# Mutating a minibinder against a phage ABA sandwich domain-containing protein

The binder covers a patch of exposed β-strands on its target, a phage ABA sandwich domain-containing protein, along with neighbouring loops and part of a helix. This surface mixes nonpolar side chains, including a tryptophan, with acidic residues and arginines.

Target sequence: MTDRELLELAAKAAGIEVWPGIGVQSHMLFTRSAKSGYDGRVTGVEWNPLTDDGDALRLAVALRMEIDHNHPSDETPWVSVRAHPMRMCAVEDFEDECQRTAATRHAIVRTAAAIGETMQ

Starting minibinder, 90 residues: MGLEEIEAVAEAVEEIGVEEFEKLSPEAREKAVKAVLHAIEHARRRGPEPELRRRPVKDGDTVLYIDMEIVPTPESARVKLRFWLEKAVQ

Backbone model:
Amino acid sequence: MTDRELLELAAKAAGIEVWPGIGVQSHMLFTRSAKSGYDGRVTGVEWNPLTDDGDALRLAVALRMEIDHNHPSDETPWVSVRAHPMRMCAVEDFEDECQRTAATRHAIVRTAAAIGETMQ
Amino acid sequence: MGLEEIEAVAEAVEEIGVEEFEKLSPEAREKAVKAVLHAIEHARRRGPEPELRRRPVKDGDTVLYIDMEIVPTPESARVKLRFWLEKAVQ
Repeated sequence: MTDRELLELAAKAAGIEVWPGIGVQSHMLFTRSAKSGYDGRVTGVEWNPLTDDGDALRLAVALRMEIDHNHPSDETPWVSVRAHPMRMCAVEDFEDECQRTAATRHAIVRTAAAIGETMQ
Repeated sequence: MGLEEIEAVAEAVEEIGVEEFEKLSPEAREKAVKAVLHAIEHARRRGPEPELRRRPVKDGDTVLYIDMEIVPTPESARVKLRFWLEKAVQ
């Protein structure tokens, strides 16, 4: 599954309107900017919870996800994300603490995409 | 290894979701018991403060979540355990 396909499913799960870019931006997804409609135009901004913390947080909040981290005494770092009503989860292992934020975004998106896959 | 081992080291154990725990493979059950026993031992060394540890145990495409509250006692520990299964996503 490509990243764009993953993100489309995640957006579907959260009810977030997205559309693909054009030309060289065809691998990107865009969403309605907060500035849309001020001058009578629809303004797009990139939407990517795999790379953007704000997009990831809003996605997790929209789906009321539980995010759990390992205790500092664990020798193997991990993060888990759960969507209880759907009984779905993602667990990510990593070796370096600098990877934790990206692993958390990835777990959020994977869980959201799985929810989106169950929707018509 | 099973929930009997946990009871052997805990003065009182309150368990929820035992039927879900019993659906796991023997290897996954052993990992879960070891994680709980490790958490109990860790809490006993740190003093009277309970420490909740949630360490997911993967068994194929299911994951066991363990929610626990541990209160060390002079001879043992009082333990409250909640188990549930979740489907691991791709």

At the outset, binder P56 lies against target W78 and V91, while binder V63 and Y65 meet target C89. The binder's fourth strand and tail form backbone hydrogen bonds with target R87 and C89. All structures and binding effects here are computed estimates that await experimental testing. Each candidate is made from the best design so far.

## Candidate 1: R54T

Binder R54, in the second strand, only grazes target W78. Against the starting design, the R54T variant wins on predicted affinity, and it becomes the best design so far.

Threonine makes the same marginal contact, so the contacts do not explain the gain. Its general preference for β-strands may help in this setting.

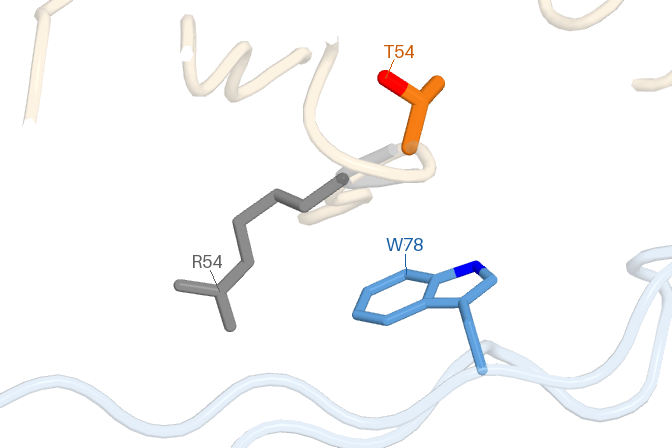
R54T near target W78, with the old binder laid onto the new pose; the old side chain is gray, the new one orange and the target's residues blue. Only one of the repeated predictions is pictured each time, with dashes for its possible hydrogen bonds; a bond that most other predictions lack is treated as absent in the text.

## Candidate 2: K87P and A88L

In the fourth strand, binder K87 pairs its backbone with target R87 and C89, and binder A88 brushes target C89. Once K87P and A88L are introduced, predicted binding becomes far weaker, and both are discarded.

The complex cannot be modelled with confidence. Proline lacks a backbone amide hydrogen and could disrupt strand pairing, although leucine may share the blame.

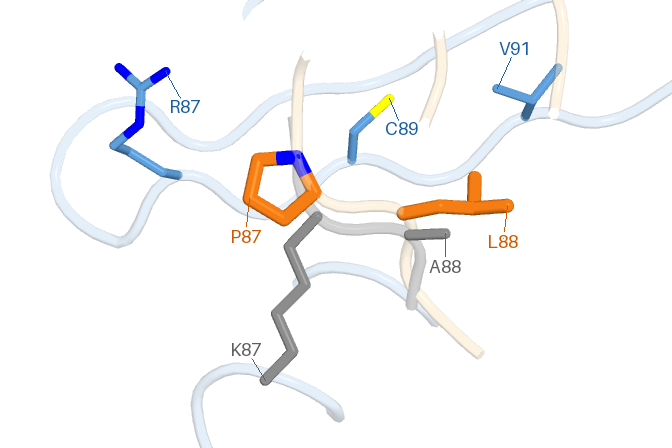
K87P and A88L with target R87, C89 and V91.

## Candidate 3: R55A and K87R

Binder R55, in the second strand, rests on target W78 and forms a salt bridge with target D93; binder K87 bonds through its backbone. The computed comparison of R55A and K87R with the best design so far comes out about even, and neither is kept.

Alanine still touches target W78, and the new arginine preserves the backbone bonds. The salt bridge seems dispensable, unless the mutations offset each other.

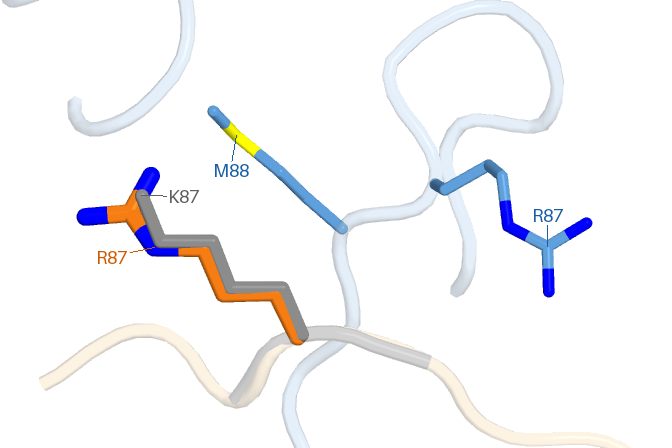
Binder mutation K87R beside target R87 and M88.

## Candidate 4: E7K and T54R

Binder E7, in the first helix, has no lasting target contact, and binder T54 skims target W78. The form carrying E7K and T54R is predicted to grip the target far more tightly, and both mutations are carried forward.

Binder K7 has no lasting contact either, but the restored R54 now forms salt bridges with target E66 and D68, despite the like charge of target R82 nearby. Binder R53 leaves target D68 and R82 for H71 and S73, and binder H38 bonds to the backbone of target S73.

This design differs from the start only by E7K, so arginine at position 54 cannot be the whole explanation. The charge reversal may indirectly favor a pose that uses the arginines better.

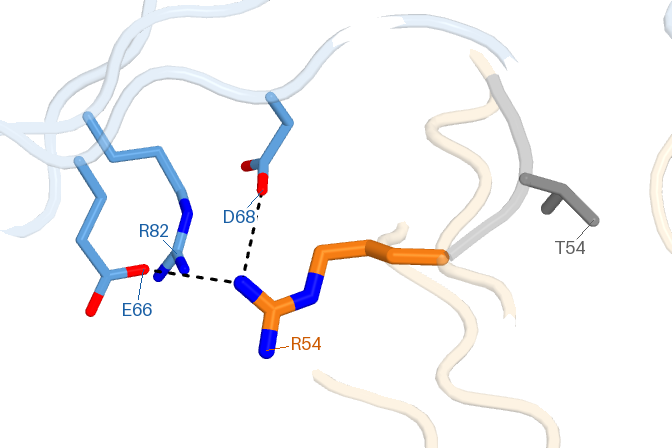
T54R with target E66, D68 and R82, the old binder laid onto the new pose.

## Candidate 5: E51D and E86D

Binder E51, in the second strand, hydrogen-bonds to target H71. Binder E86, in the fourth, lies against target R82, R87 and C89, with a salt bridge to R82. Evaluated together, E51D and E86D hurt predicted binding badly and are dropped.

Binder D51 loses its hold on target H71, D86 loses target R82, and binder H38 and R53 let go of target S73. Aspartate keeps the charge but is one carbon shorter, so the altered reach at either site may unsettle the interface.

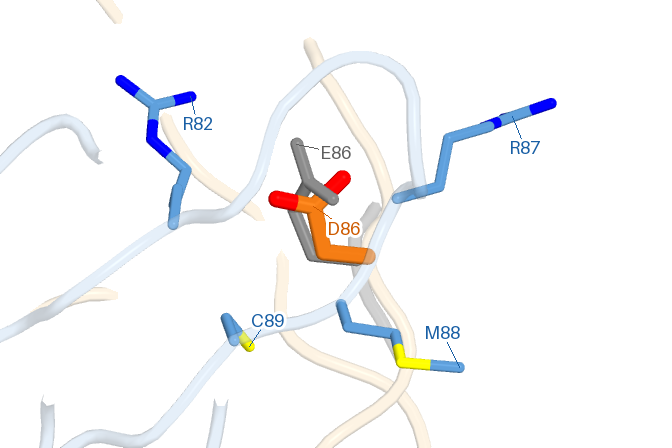
E86D with target R82, R87, M88 and C89.

## Candidate 6: P56Q

Binder P56, in the second strand, nestles against target W78 and V91. The takeaway for P56Q is that predicted binding deteriorates sharply, so proline stays.

No reliable pose emerges. Proline's compact nonpolar ring probably suits this patch better than a flexible, polar glutamine, and it may also fix the local backbone shape.

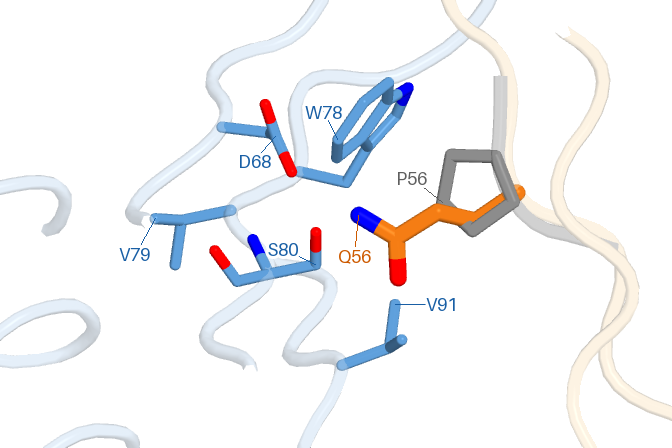
P56Q with target D68, W78, V79, S80 and V91, the variant laid onto the earlier design's pose.

## Candidate 7: R55Y and E86A

Binder R55 now touches target W78 and pairs with the charge of D74, while binder E86 retains its contacts with target R82, R87 and C89. Against the best design so far, the variant with R55Y and E86A wins on predicted affinity, and both are adopted.

Tyrosine lies against target D74 and W78, while alanine touches only target C89. Both original salt bridges disappear, as does the one between binder R54 and target E66. Aromatic packing, or removing a glutamate that is costly to strip of water, may outweigh these losses; the contributions cannot be separated.

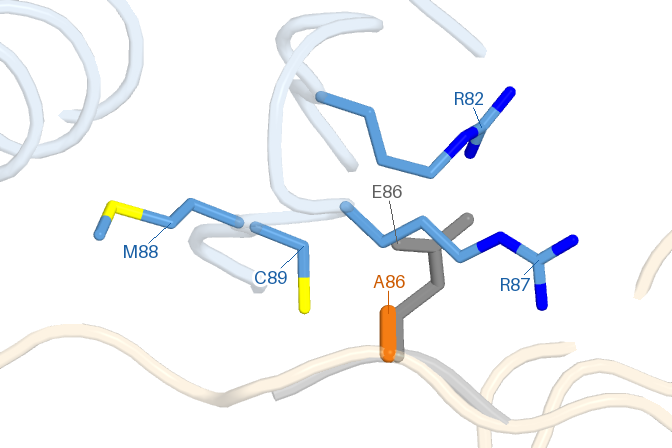
E86A with target R82, R87, M88 and C89.

## Candidate 8: K87R and A88Q

Binder K87 makes backbone bonds to target R87 and C89, and binder A88 scarcely reaches the latter. With K87R and A88Q introduced, modelled binding is neither appreciably tighter nor weaker, and neither is retained.

The strand pairing persists, and glutamine adds a hydrogen bond to the backbone of target V91. Binder V89 loses contact with target T111, which may cancel any gain.

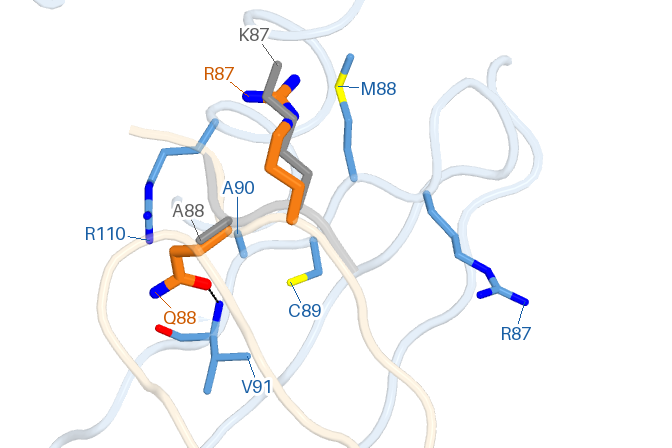
K87R and A88Q with target R87, M88, C89, A90, V91 and R110.

## Candidate 9: H38Y

Binder H38, in the third helix, bonds to the backbone of target S73 and leans on target E75. Compared with the best design so far, H38Y is computed to bind worse, so histidine remains.

Tyrosine keeps these contacts and adds target D74, leaving the decline unexplained. Its larger ring may fit less comfortably beside this acidic loop.

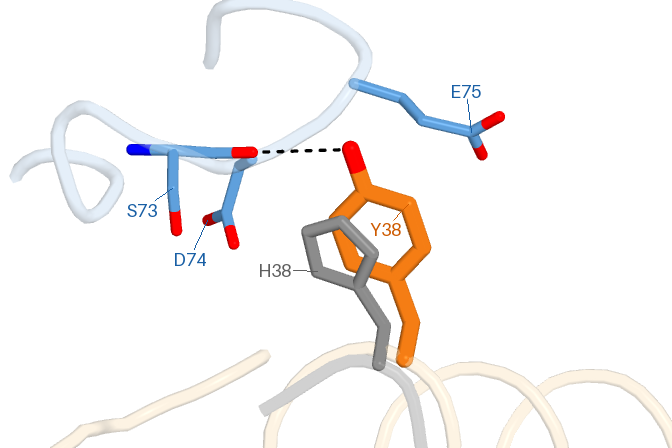
H38Y with target S73, D74 and E75.

## Candidate 10: R53K and K87D

Binder R53, in the second strand, touches target H71, hydrogen-bonds to S73 and forms a salt bridge with D74. Binder K87 supplies backbone pairing. The form with R53K and K87D is expected to hold the target far less tightly and is set aside.

Both new residues keep their predecessors' contacts, but binder H38 loses its bond to target S73, and binder V89 loses target T111. Lysine may support the target loop less well, or aspartate, a poor strand former, may weaken the pairing.

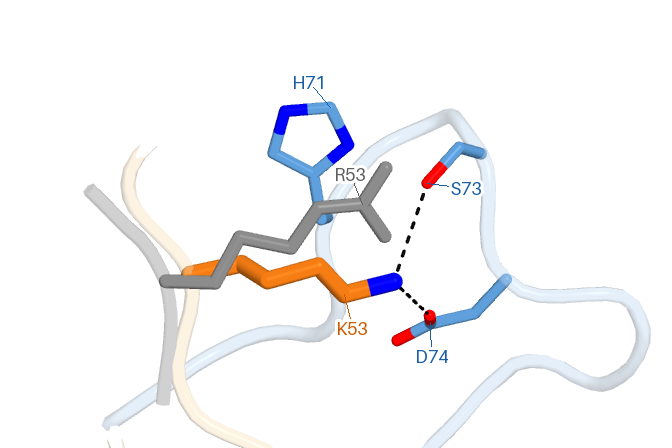
R53K with target H71, S73 and D74.

## Candidate 11: A88I

Binder A88 sits between residues that bond to the target's backbone, yet only brushes target C89. Evaluated alone, A88I greatly hurts predicted binding and is rejected.

Isoleucine makes the same faint contact, so the contacts offer no explanation. A side chain that branches close to the backbone may be hard to accommodate here.

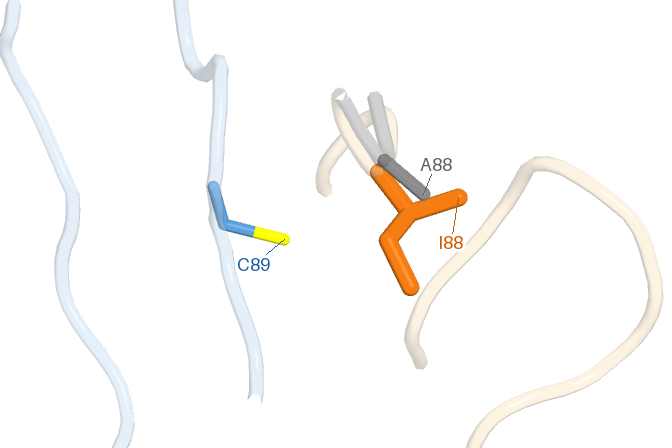
A88I beside target C89.

## Candidate 12: R53E

This mutation reverses the charge of binder R53, which engages target H71, S73 and D74. For R53E, the prediction is that binding deteriorates severely, and arginine is kept.

Glutamate puts a negative charge near target D74, and binder H38, H42 and Y55 all lose contacts with that loop. Repulsion is the likely cause, and new contacts elsewhere, including a salt bridge from binder E20 to target R87, do not make up for it.

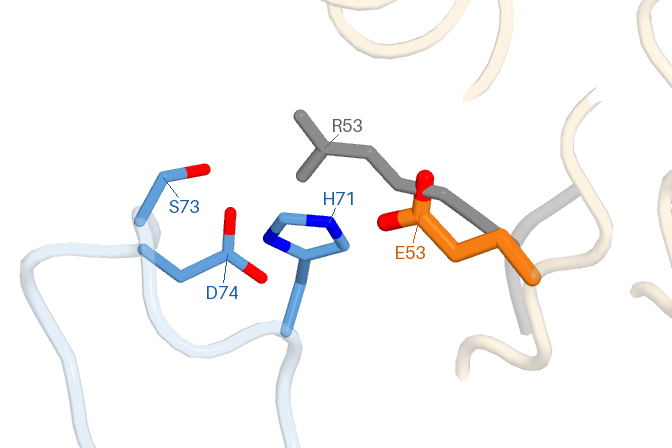
R53E with target H71, S73 and D74.

## Candidate 13: K87E and A88V

Binder K87 pairs with the backbone of target R87 and C89, next to the lightly engaged binder A88. Against the best design so far, the variant with K87E and A88V loses heavily on predicted affinity and goes no further.

The contacts are unchanged and do not account for the loss. Valine branches like the isoleucine of A88I, while glutamate repeats the negative charge of K87D, so either could contribute.

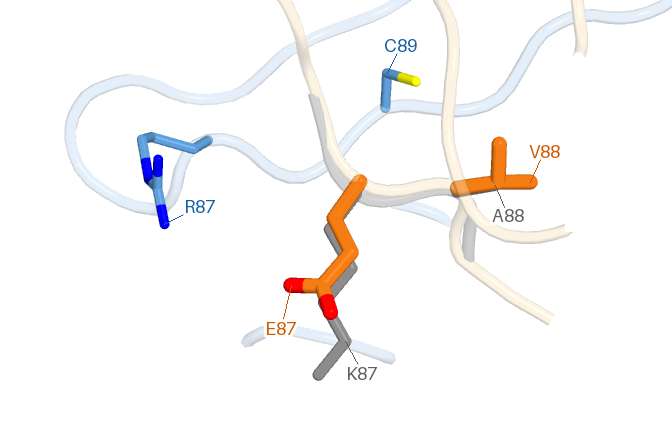
K87E and A88V with target R87 and C89.

## Candidate 14: E51Q

In the best design so far, binder E51 only grazes target H71. Once E51Q is introduced, predicted binding is about as tight as before, and the mutation is not adopted.

Glutamine touches the histidine just as lightly, suggesting that the charge here matters little in this design.

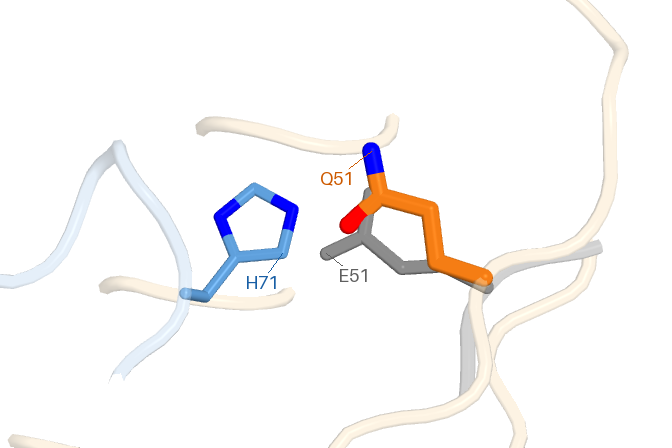
E51Q beside target H71.

## Candidate 15: V63T

Binder V63, in the third strand, sits against target C89 and V91. Set beside the best design so far, V63T comes out worse in computed binding, so valine stays.

Threonine keeps target C89 but loses V91, although polar contacts appear elsewhere. Since it swaps a methyl group for a hydroxyl with little change in shape, this site probably prefers a nonpolar side chain.

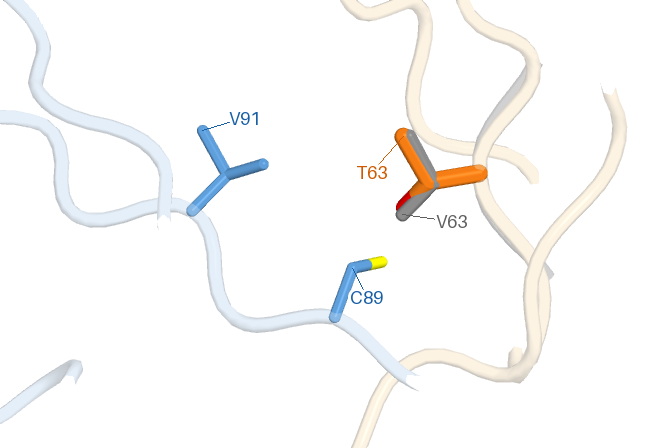
V63T with target C89 and V91.

## Candidate 16: E51Y and V89I

Binder E51 skims target H71. Binder V89, in the tail, fits against target M88, C89, A90, R110, T111 and A114. The form carrying E51Y and V89I is predicted to grip far less tightly, and both are discarded.

Tyrosine hydrogen-bonds to target H71 and S73, but binder H38 and R53 lose their bonds to that serine, and binder Y55 leaves target W78. Isoleucine loses target A90. Tyrosine may displace useful partners, or isoleucine may be too large for its site.

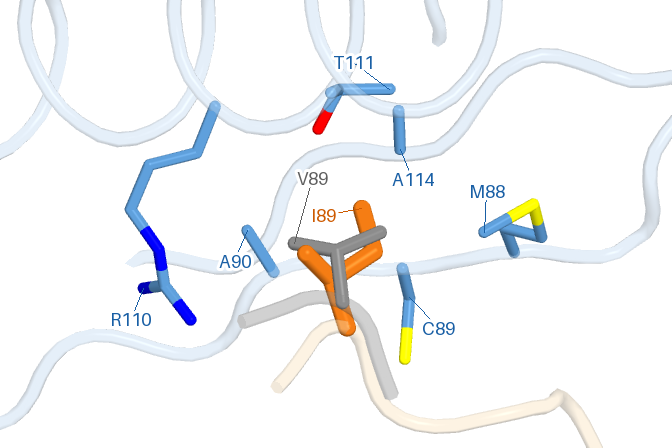
V89I with target M88, C89, A90, R110, T111 and A114.

## The final design: E7K, R55Y and E86A

Candidate 7 is the best overall. It is predicted to bind far better than the start, and its interface is modelled with confidence.

Final sequence: MGLEEIKAVAEAVEEIGVEEFEKLSPEAREKAVKAVLHAIEHARRRGPEPELRRYPVKDGDTVLYIDMEIVPTPESARVKLRFWLAKAVQ

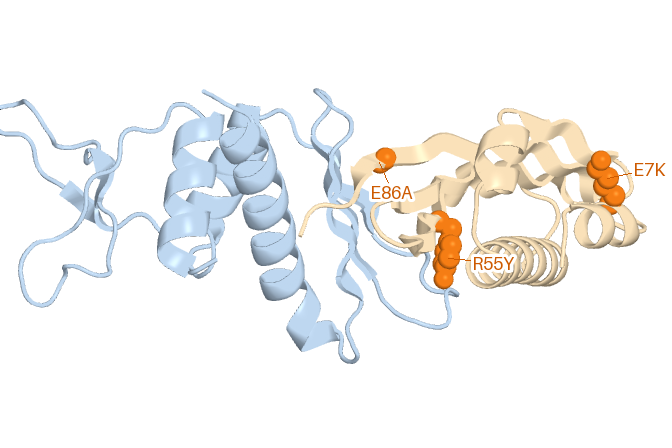
The whole final complex, with the target pale blue, the binder pale orange and side chains that differ from the start as orange spheres.

## What this target wants from a binder

The predictions favor compact nonpolar side chains over the target's strands: binder P56 on target W78 and V91, and binder V63 on target C89 and V91. Polar replacements fare worse at both sites. Binder Y65 and W84 cover target R82, though neither is varied. Binder K87 and V89 provide backbone pairing, with the valine also reaching the target's helix.

At the target's acidic loop, the predictions favor a positive R53 and histidine over tyrosine at binder position 38, while binder R54 pairs with nearby target D68. They also favor binder Y55 and A86 as a pair, and K7, apparently through an indirect effect.

On the binder, the clearest things to avoid are a negative charge at 53, glutamine at 56 and isoleucine at 88. Proline or acidic residues at 87, and leucine or valine at 88, are suspect but appear only in double mutations. The same holds for aspartate at 51 and 86, and for E51Y with V89I. Overall, the predictions favor keeping the loop contacts, nonpolar packing and strand pairing intact together.